The chemical problem at this site on a bacterial anti-sigma factor antagonist was one of mixed character. Its largely helical surface set leucines and a phenylalanine beside an arginine, a lysine and glutamines, so a nanobody had to cover nonpolar side chains without stranding the polar groups next to them. The structures and changes in binding described here came from computation, and none was measured.

Target sequence: MSLQITSSQSDAGVMIKLTGTVDTKTAPDLLLKLTELDLPSLSELKVDMHEMTFMSSAGLRALLFAKQKMDQNSTLIVYGACDGVVDTIKKTGLTQAIVISEE

Starting nanobody: QVQLQESGGGLVQAGGSLRLSCAASGSILSFIYMGWYRQAPGKQREFVAISDGESTVYAGSVKGRFTISRDNAKNTVYLQMNSLEPEDTAVYYCNVIKFLRNYWGQGTQVTVSA

In silico complex, binder last:
Amino acid sequence: MSLQITSSQSDAGVMIKLTGTVDTKTAPDLLLKLTELDLPSLSELKVDMHEMTFMSSAGLRALLFAKQKMDQNSTLIVYGACDGVVDTIKKTGLTQAIVISEE
Amino acid sequence: QVQLQESGGGLVQAGGSLRLSCAASGSILSFIYMGWYRQAPGKQREFVAISDGESTVYAGSVKGRFTISRDNAKNTVYLQMNSLEPEDTAVYYCNVIKFLRNYWGQGTQVTVSA
């Protein structure tokens, strides 16, 4: 299982792109990347999942971690998530913390 | 509400060791994440270590020297700090996440003298 994480930064926020799989073995890599961001200062964090093949509950917990460290007025937005990931976010109540983009 | 109480800080010479403890008022099995952050004078609070019970993640500056662990019977999480350096001097904070809630302890001072 492999996961590549790339990031880009702008005045408005940060985008991270996930390629591959977020499972129990790779979720720590995602979590570490998120801890390296200055989360309290972000107004926006975009997560591009177009090239992601699978995201486990451990991966979703890592996104929740990031949102909980961000300012309460900030936004964590997920792009390109497959139906399975979207369904899981909705069923677990994470839409309270994570915005799902239709794009 | 979750109450967190840190202990185990103090003064130690470089190369020494300390073990920090964080006792929780609620069951630690209900926490999604438990971890440690630190804040040196004049700096922002920074990540040290975090665990979800199955895996752990460490900041690069402490990896290999610090170990996070749990004792469910005592409802306590620990940070074992070895090979301490003066740059580790900071107030260390226990932090937990319980679903949509983020809780902090009051902090314990660690001072590492050259």

Residues were numbered sequentially along each chain, not by an antibody scheme. In the starting model, the nanobody's CDR1 and CDR2 lay over the target's P28, L31, L32, R61 and F65, while CDR3 met F65, Q68, K69 and Q96. Framework residues Y37 and F47 rested on the target's K69 and T35. Each round made one or two swaps in the parent, the best nanobody up to that point, and was judged against it.

Round 1 combined D52N in CDR2 with N102D in CDR3. D52 had formed a salt bridge with the target's R61, and N102 had hydrogen-bonded to the target's K69 and Q68 backbone. The pair was predicted to weaken binding and was dropped. The variant could not be placed reliably on the target. Neutralizing the partner of R61 was a plausible cost, but the two swaps could not be separated.

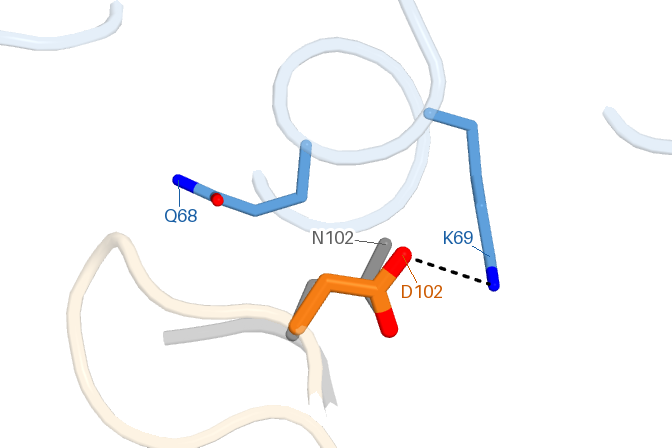
N102D beside the target's Q68 and K69, with the old side chain gray, the new one orange and target residues blue. These views use one predicted model apiece and draw its polar contacts as dashes; a bond that most other predictions lack is treated as absent in the text.

Round 2 tried L100V, at a CDR3 leucine that had packed against the target's Q96. It ranked worse, and the parent stayed. No trustworthy pose emerged, though valine, shorter and branched close to the backbone, may have fitted this part of the loop less well.

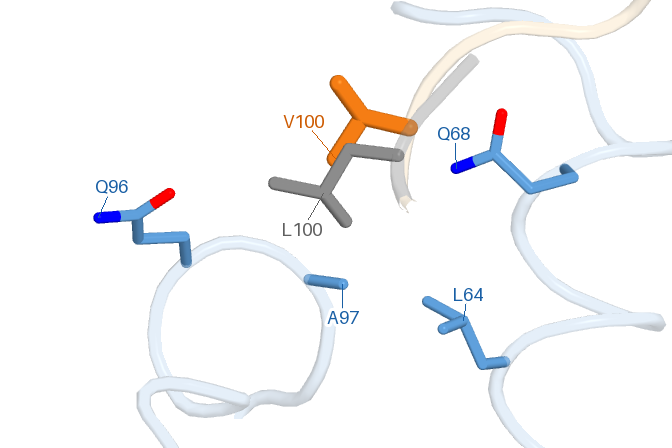
L100V with the target's L64, Q68, Q96 and A97.

Round 3 joined L100V to N102S, altering both the contact with the target's Q96 and the hydrogen bonds to Q68 and K69. This variant was inferior by the score and was set aside. Its placement was uncertain, and since L100V had been unfavorable alone, little could be learned about serine.

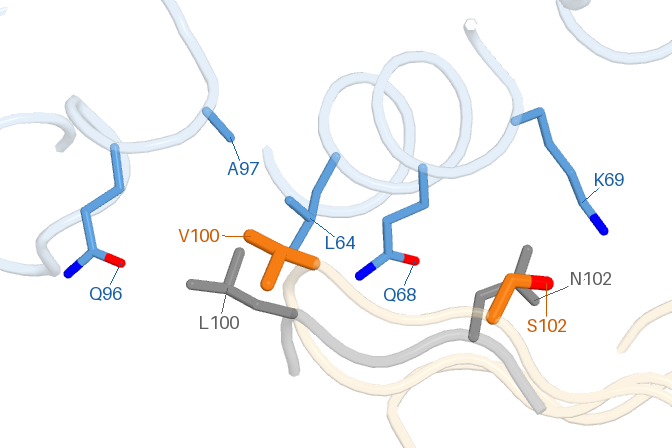
N102S and L100V near the target's L64, Q68, K69, Q96 and A97.

In round 4, I32D replaced a CDR1 isoleucine lying against the target's R61, and L100T replaced the leucine on Q96. The swaps were predicted to impair binding and were not kept. There was no dependable model to inspect, but both traded hydrocarbon for polar groups, which may have cost packing.

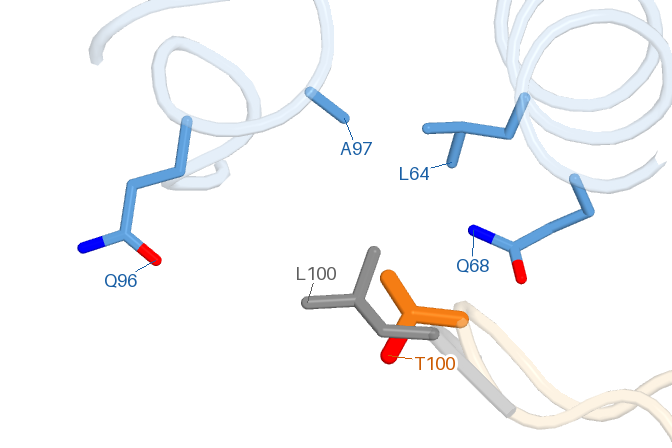
L100T with the target's L64, Q68, Q96 and A97.

Round 5 made Y33A and E54D. Y33, in CDR1, had packed on the target's L31, R61 and F65 and hydrogen-bonded to the backbone of A62, whereas E54, in CDR2, only grazed T24 and R61. The variant was predicted to bind much more weakly and was discarded. Its pose was unresolved. Alanine would presumably have left the nonpolar patch uncovered, although the shorter acid may have contributed.

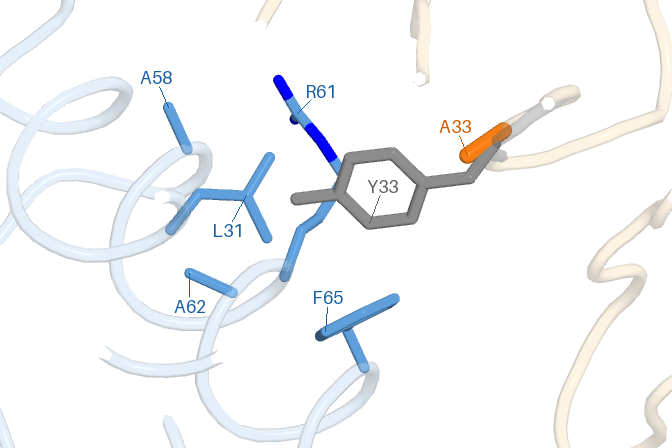
Y33A, laid onto the parent's pose, among the target's L31, A58, R61, A62 and F65.

Round 6 paired L29F, at a CDR1 position without steady target contact, with F99G, where a CDR3 ring had brushed the target's L64, Q68 and T92. Predicted binding was essentially unchanged, so the parent remained. F29 found no lasting partner, and G99 just reached Q68. The nanobody's L100 backbone gained a hydrogen bond to Q68 while N102 lost its bond to that residue's backbone, perhaps an even exchange.

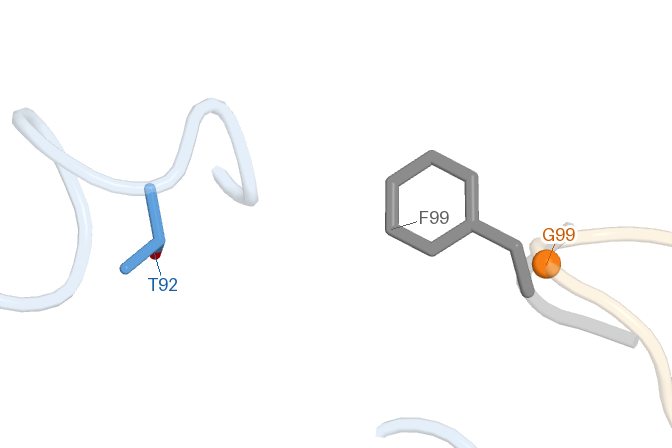
F99G beside the target's T92.

Round 7 brought L29E, again at the position lacking steady contact, and S55F, at a CDR2 serine that skimmed the target's P28. The variant ranked about level and was not adopted. E29 stayed clear of the target, while F55 packed on A27, P28 and L31. The contacts did not explain why this extra packing brought no gain.

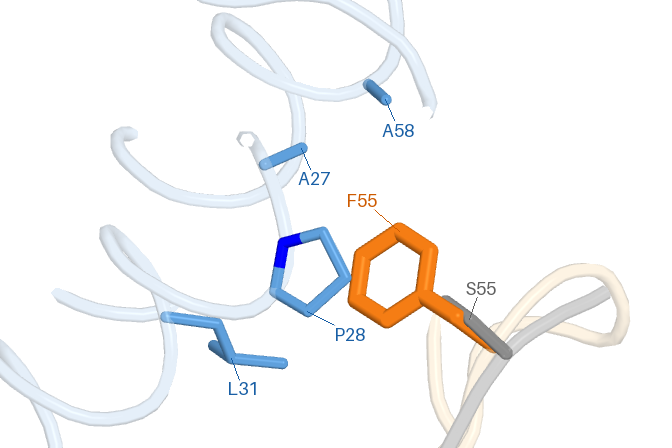
S55F with the target's A27, P28, L31 and A58.

Round 8 introduced Y33R and N102F, replacing the tyrosine on the target's L31, R61 and F65 and the asparagine bonded to Q68 and K69. It ranked far worse and went no further. No credible pose was found. Arginine would have put positive charge near R61, and phenylalanine could not replace the side-chain hydrogen bonding, so either might have been responsible.

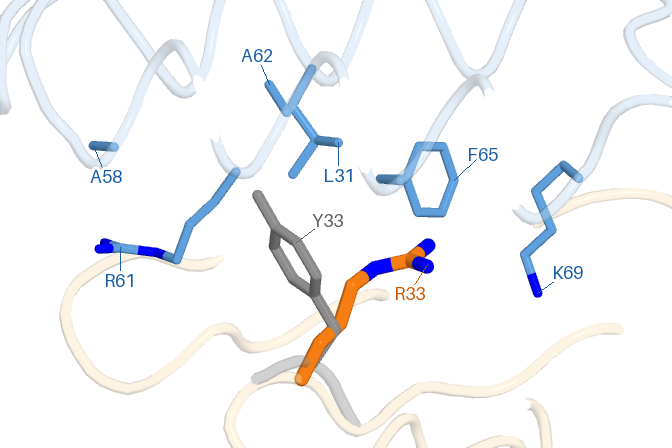
Y33R, laid onto the parent's pose, with the target's L31, A58, R61, A62, F65 and K69.

In round 9, Y33K changed the same tyrosine, and V57F enlarged a CDR2 valine nestled against the target's P28, L31 and L32. The pair was predicted to weaken binding greatly and was rejected. With the pose in doubt, charge repulsion at position 33 and crowding at 57 both remained conjectures.

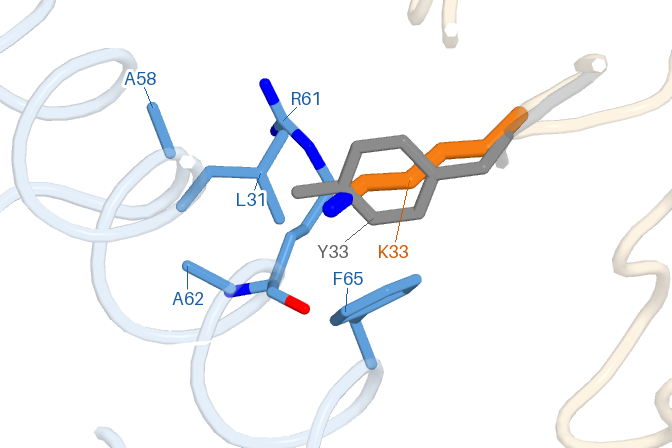
Y33K, laid onto the parent's pose, with the target's L31, A58, R61, A62 and F65.

Round 10 tested S55F alone, at the serine lightly touching the target's P28. The score hardly moved, and serine was retained. The ring again lay on A27, P28 and L31, and the nanobody's I32 reached the target's L64. However, its I50 lost the target's L31 and its V57 lost L32, suggesting that packing had merely been redistributed.

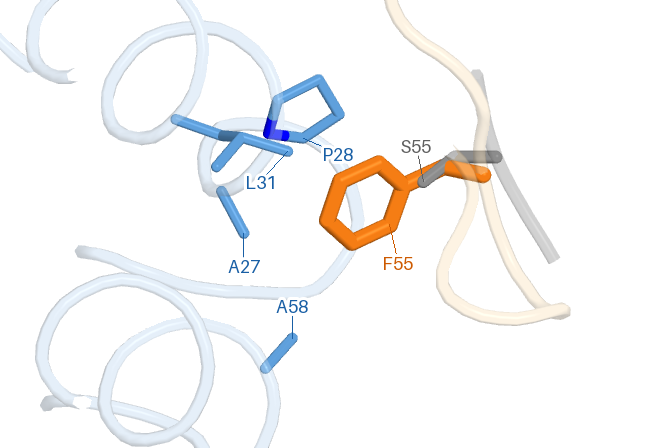
S55F beside the target's A27, P28, L31 and A58.

Round 11 isolated N102F, removing the amide that bonded to the target's Q68 and K69. The nanobody was predicted to bind far more weakly, and the parent stood. Although no reliable pose resulted, a bulky nonpolar ring seemed a poor neighbor for the lysine's charge. This swap alone could have accounted for round 8.

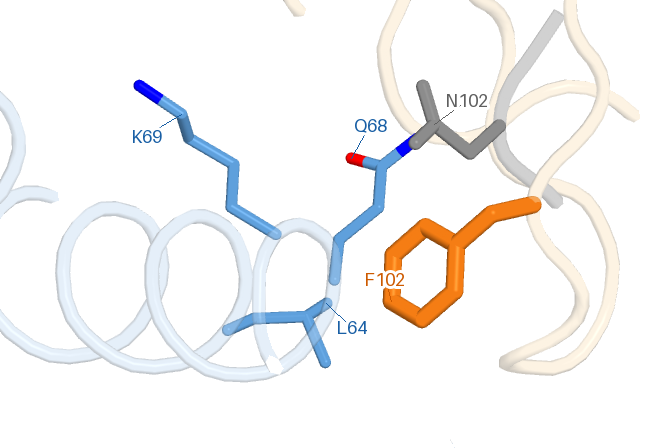
N102F with the target's L64, Q68 and K69.

Round 12 combined Y33S, at the tyrosine covering the target's L31 and F65, with N102P, at the partner of Q68 and K69. The variant was far inferior by the score and was abandoned. Its position on the target was unsettled. Serine offered little nonpolar surface, and proline had no polar side chain and restricted the backbone, so both were suspect.

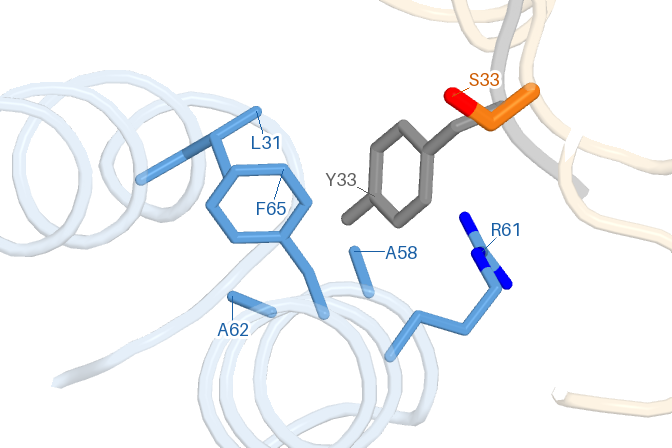
Y33S, laid onto the parent's pose, with the target's L31, A58, R61, A62 and F65.

Round 13 made Y33I alone, exchanging the ring that lay on the target's L31, R61 and F65, and its hydrogen bond to A62, for a branched hydrocarbon. The swap was predicted to impair binding, and tyrosine stayed. No convincing pose was obtained, but nonpolar character by itself appeared insufficient.

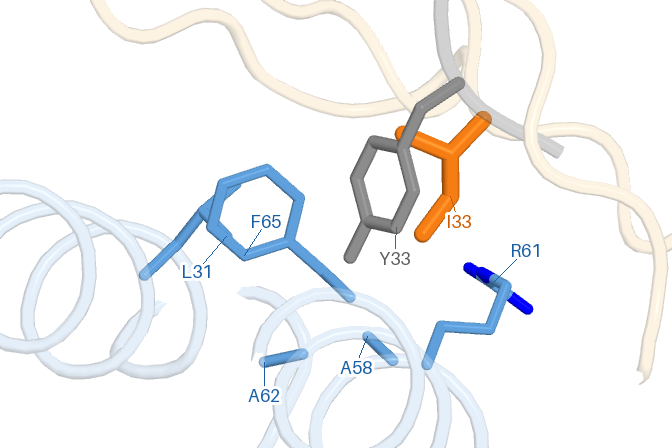
Y33I among the target's L31, A58, R61, A62 and F65.

Round 14 made Y33M alone, exchanging that same ring and hydrogen bond for an unbranched thioether. The swap was predicted to strengthen binding greatly, and this variant became the parent. M33 packed on the target's L31 and F65 with no bond to A62. Nearby, the nanobody's I32, D52 and S55 gained packing on the target's L64, R61 and P28, respectively. A slender, flexible chain probably covered the patch while letting its neighbors settle closer. Alanine and serine would have been too small for this, isoleucine too stubby, and lysine and arginine wrongly charged.

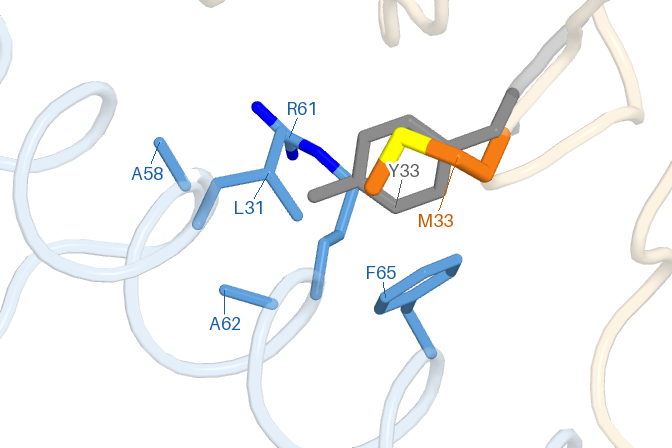
Y33M among the target's L31, A58, R61, A62 and F65.

Round 15 applied Y58V to the new parent, at a CDR2 tyrosine that only grazed the target's L32. It ranked far worse and was not carried forward. V58 still grazed L32, but the nanobody's D52 and S55 lost their packing on the target's R61 and P28. The tyrosine may therefore have supported the shape of CDR2.

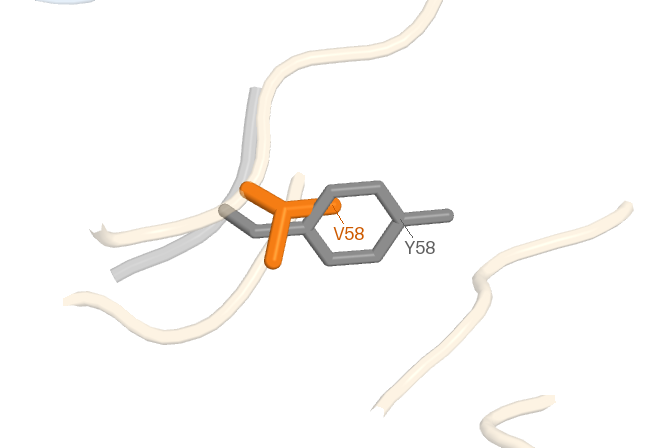
Y58V, with no target residue close enough to be drawn.

Round 16 combined R101G and N102D in CDR3. R101 had made slight contact with the target's Q68, and N102 had hydrogen-bonded to K69 and the Q68 backbone. The pair was predicted to improve binding, and both swaps entered the parent. D102 packed against K69 and formed a salt bridge with it, while the backbones of G101 and F99 hydrogen-bonded to Q68. The nanobody's I97 also gained packing on K69, and its L100 left Q96. Glycine may have let the loop refit as the acid paired with the lysine, but neither swap could be credited alone. N102D had also appeared in the unfavorable round 1, with another partner and parent.

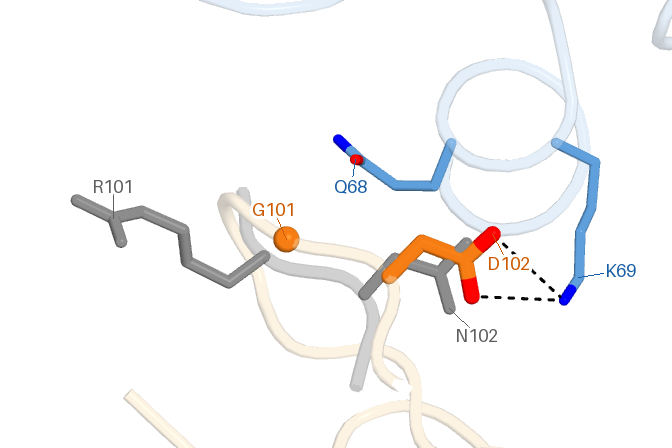
N102D and R101G beside the target's Q68 and K69.

Round 17 tried G53L, at a CDR2 glycine with no steady hold on the target. Predicted binding stayed about the same, and glycine was kept. L53 made no lasting contact either, which probably explained the indifference, although the nanobody's F47 lost its packing on the target's L32.

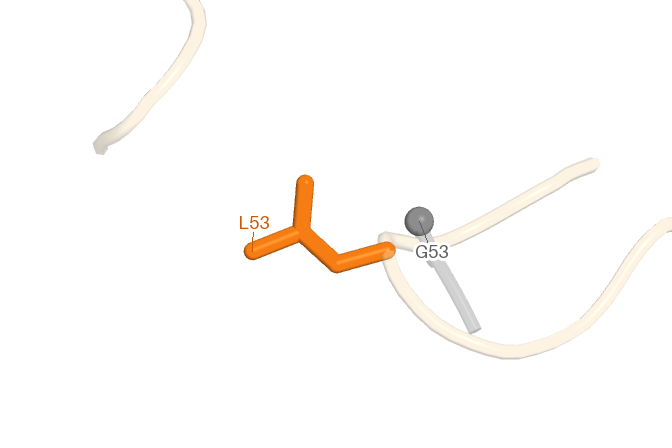
G53L, with no target residue near enough to be shown.

The best design was that of round 16, carrying Y33M, R101G and N102D. It ranked far better than the start, and its modelled interface was of moderate confidence.

Final nanobody: QVQLQESGGGLVQAGGSLRLSCAASGSILSFIMMGWYRQAPGKQREFVAISDGESTVYAGSVKGRFTISRDNAKNTVYLQMNSLEPEDTAVYYCNVIKFLGDYWGQGTQVTVSA

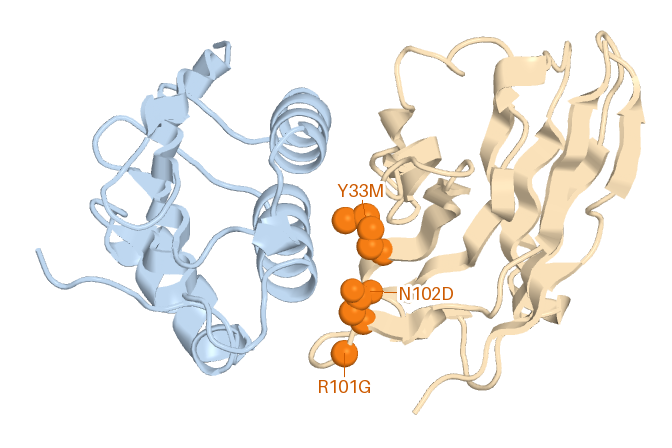
The final complex, with the target pale blue, the nanobody pale orange and the side chains that differ from the start as orange spheres.

For this target, the predictions favored nonpolar packing flanked by acids. On the nanobody, flexible M33 covered the target's L31, R61 and F65, helped by I32 on R61 and L64, I50 on L31 and F65, and V57 on P28, L31 and L32. The acids D52 and E54 paired with the target's R61 in the final model. At the other flank, D102 paired with K69, supported by N95, Y37 and I97, while the backbone at positions 99 and 101 bonded to Q68.

The predictions argued against isoleucine at nanobody position 33 and, on the weaker evidence of paired swaps, small or positively charged residues there. They also disfavored phenylalanine at 102 and valine in place of Y58 or L100, the latter tested only before CDR3 was altered. Extra bulk at 29, 53 or 55 brought no predicted gain.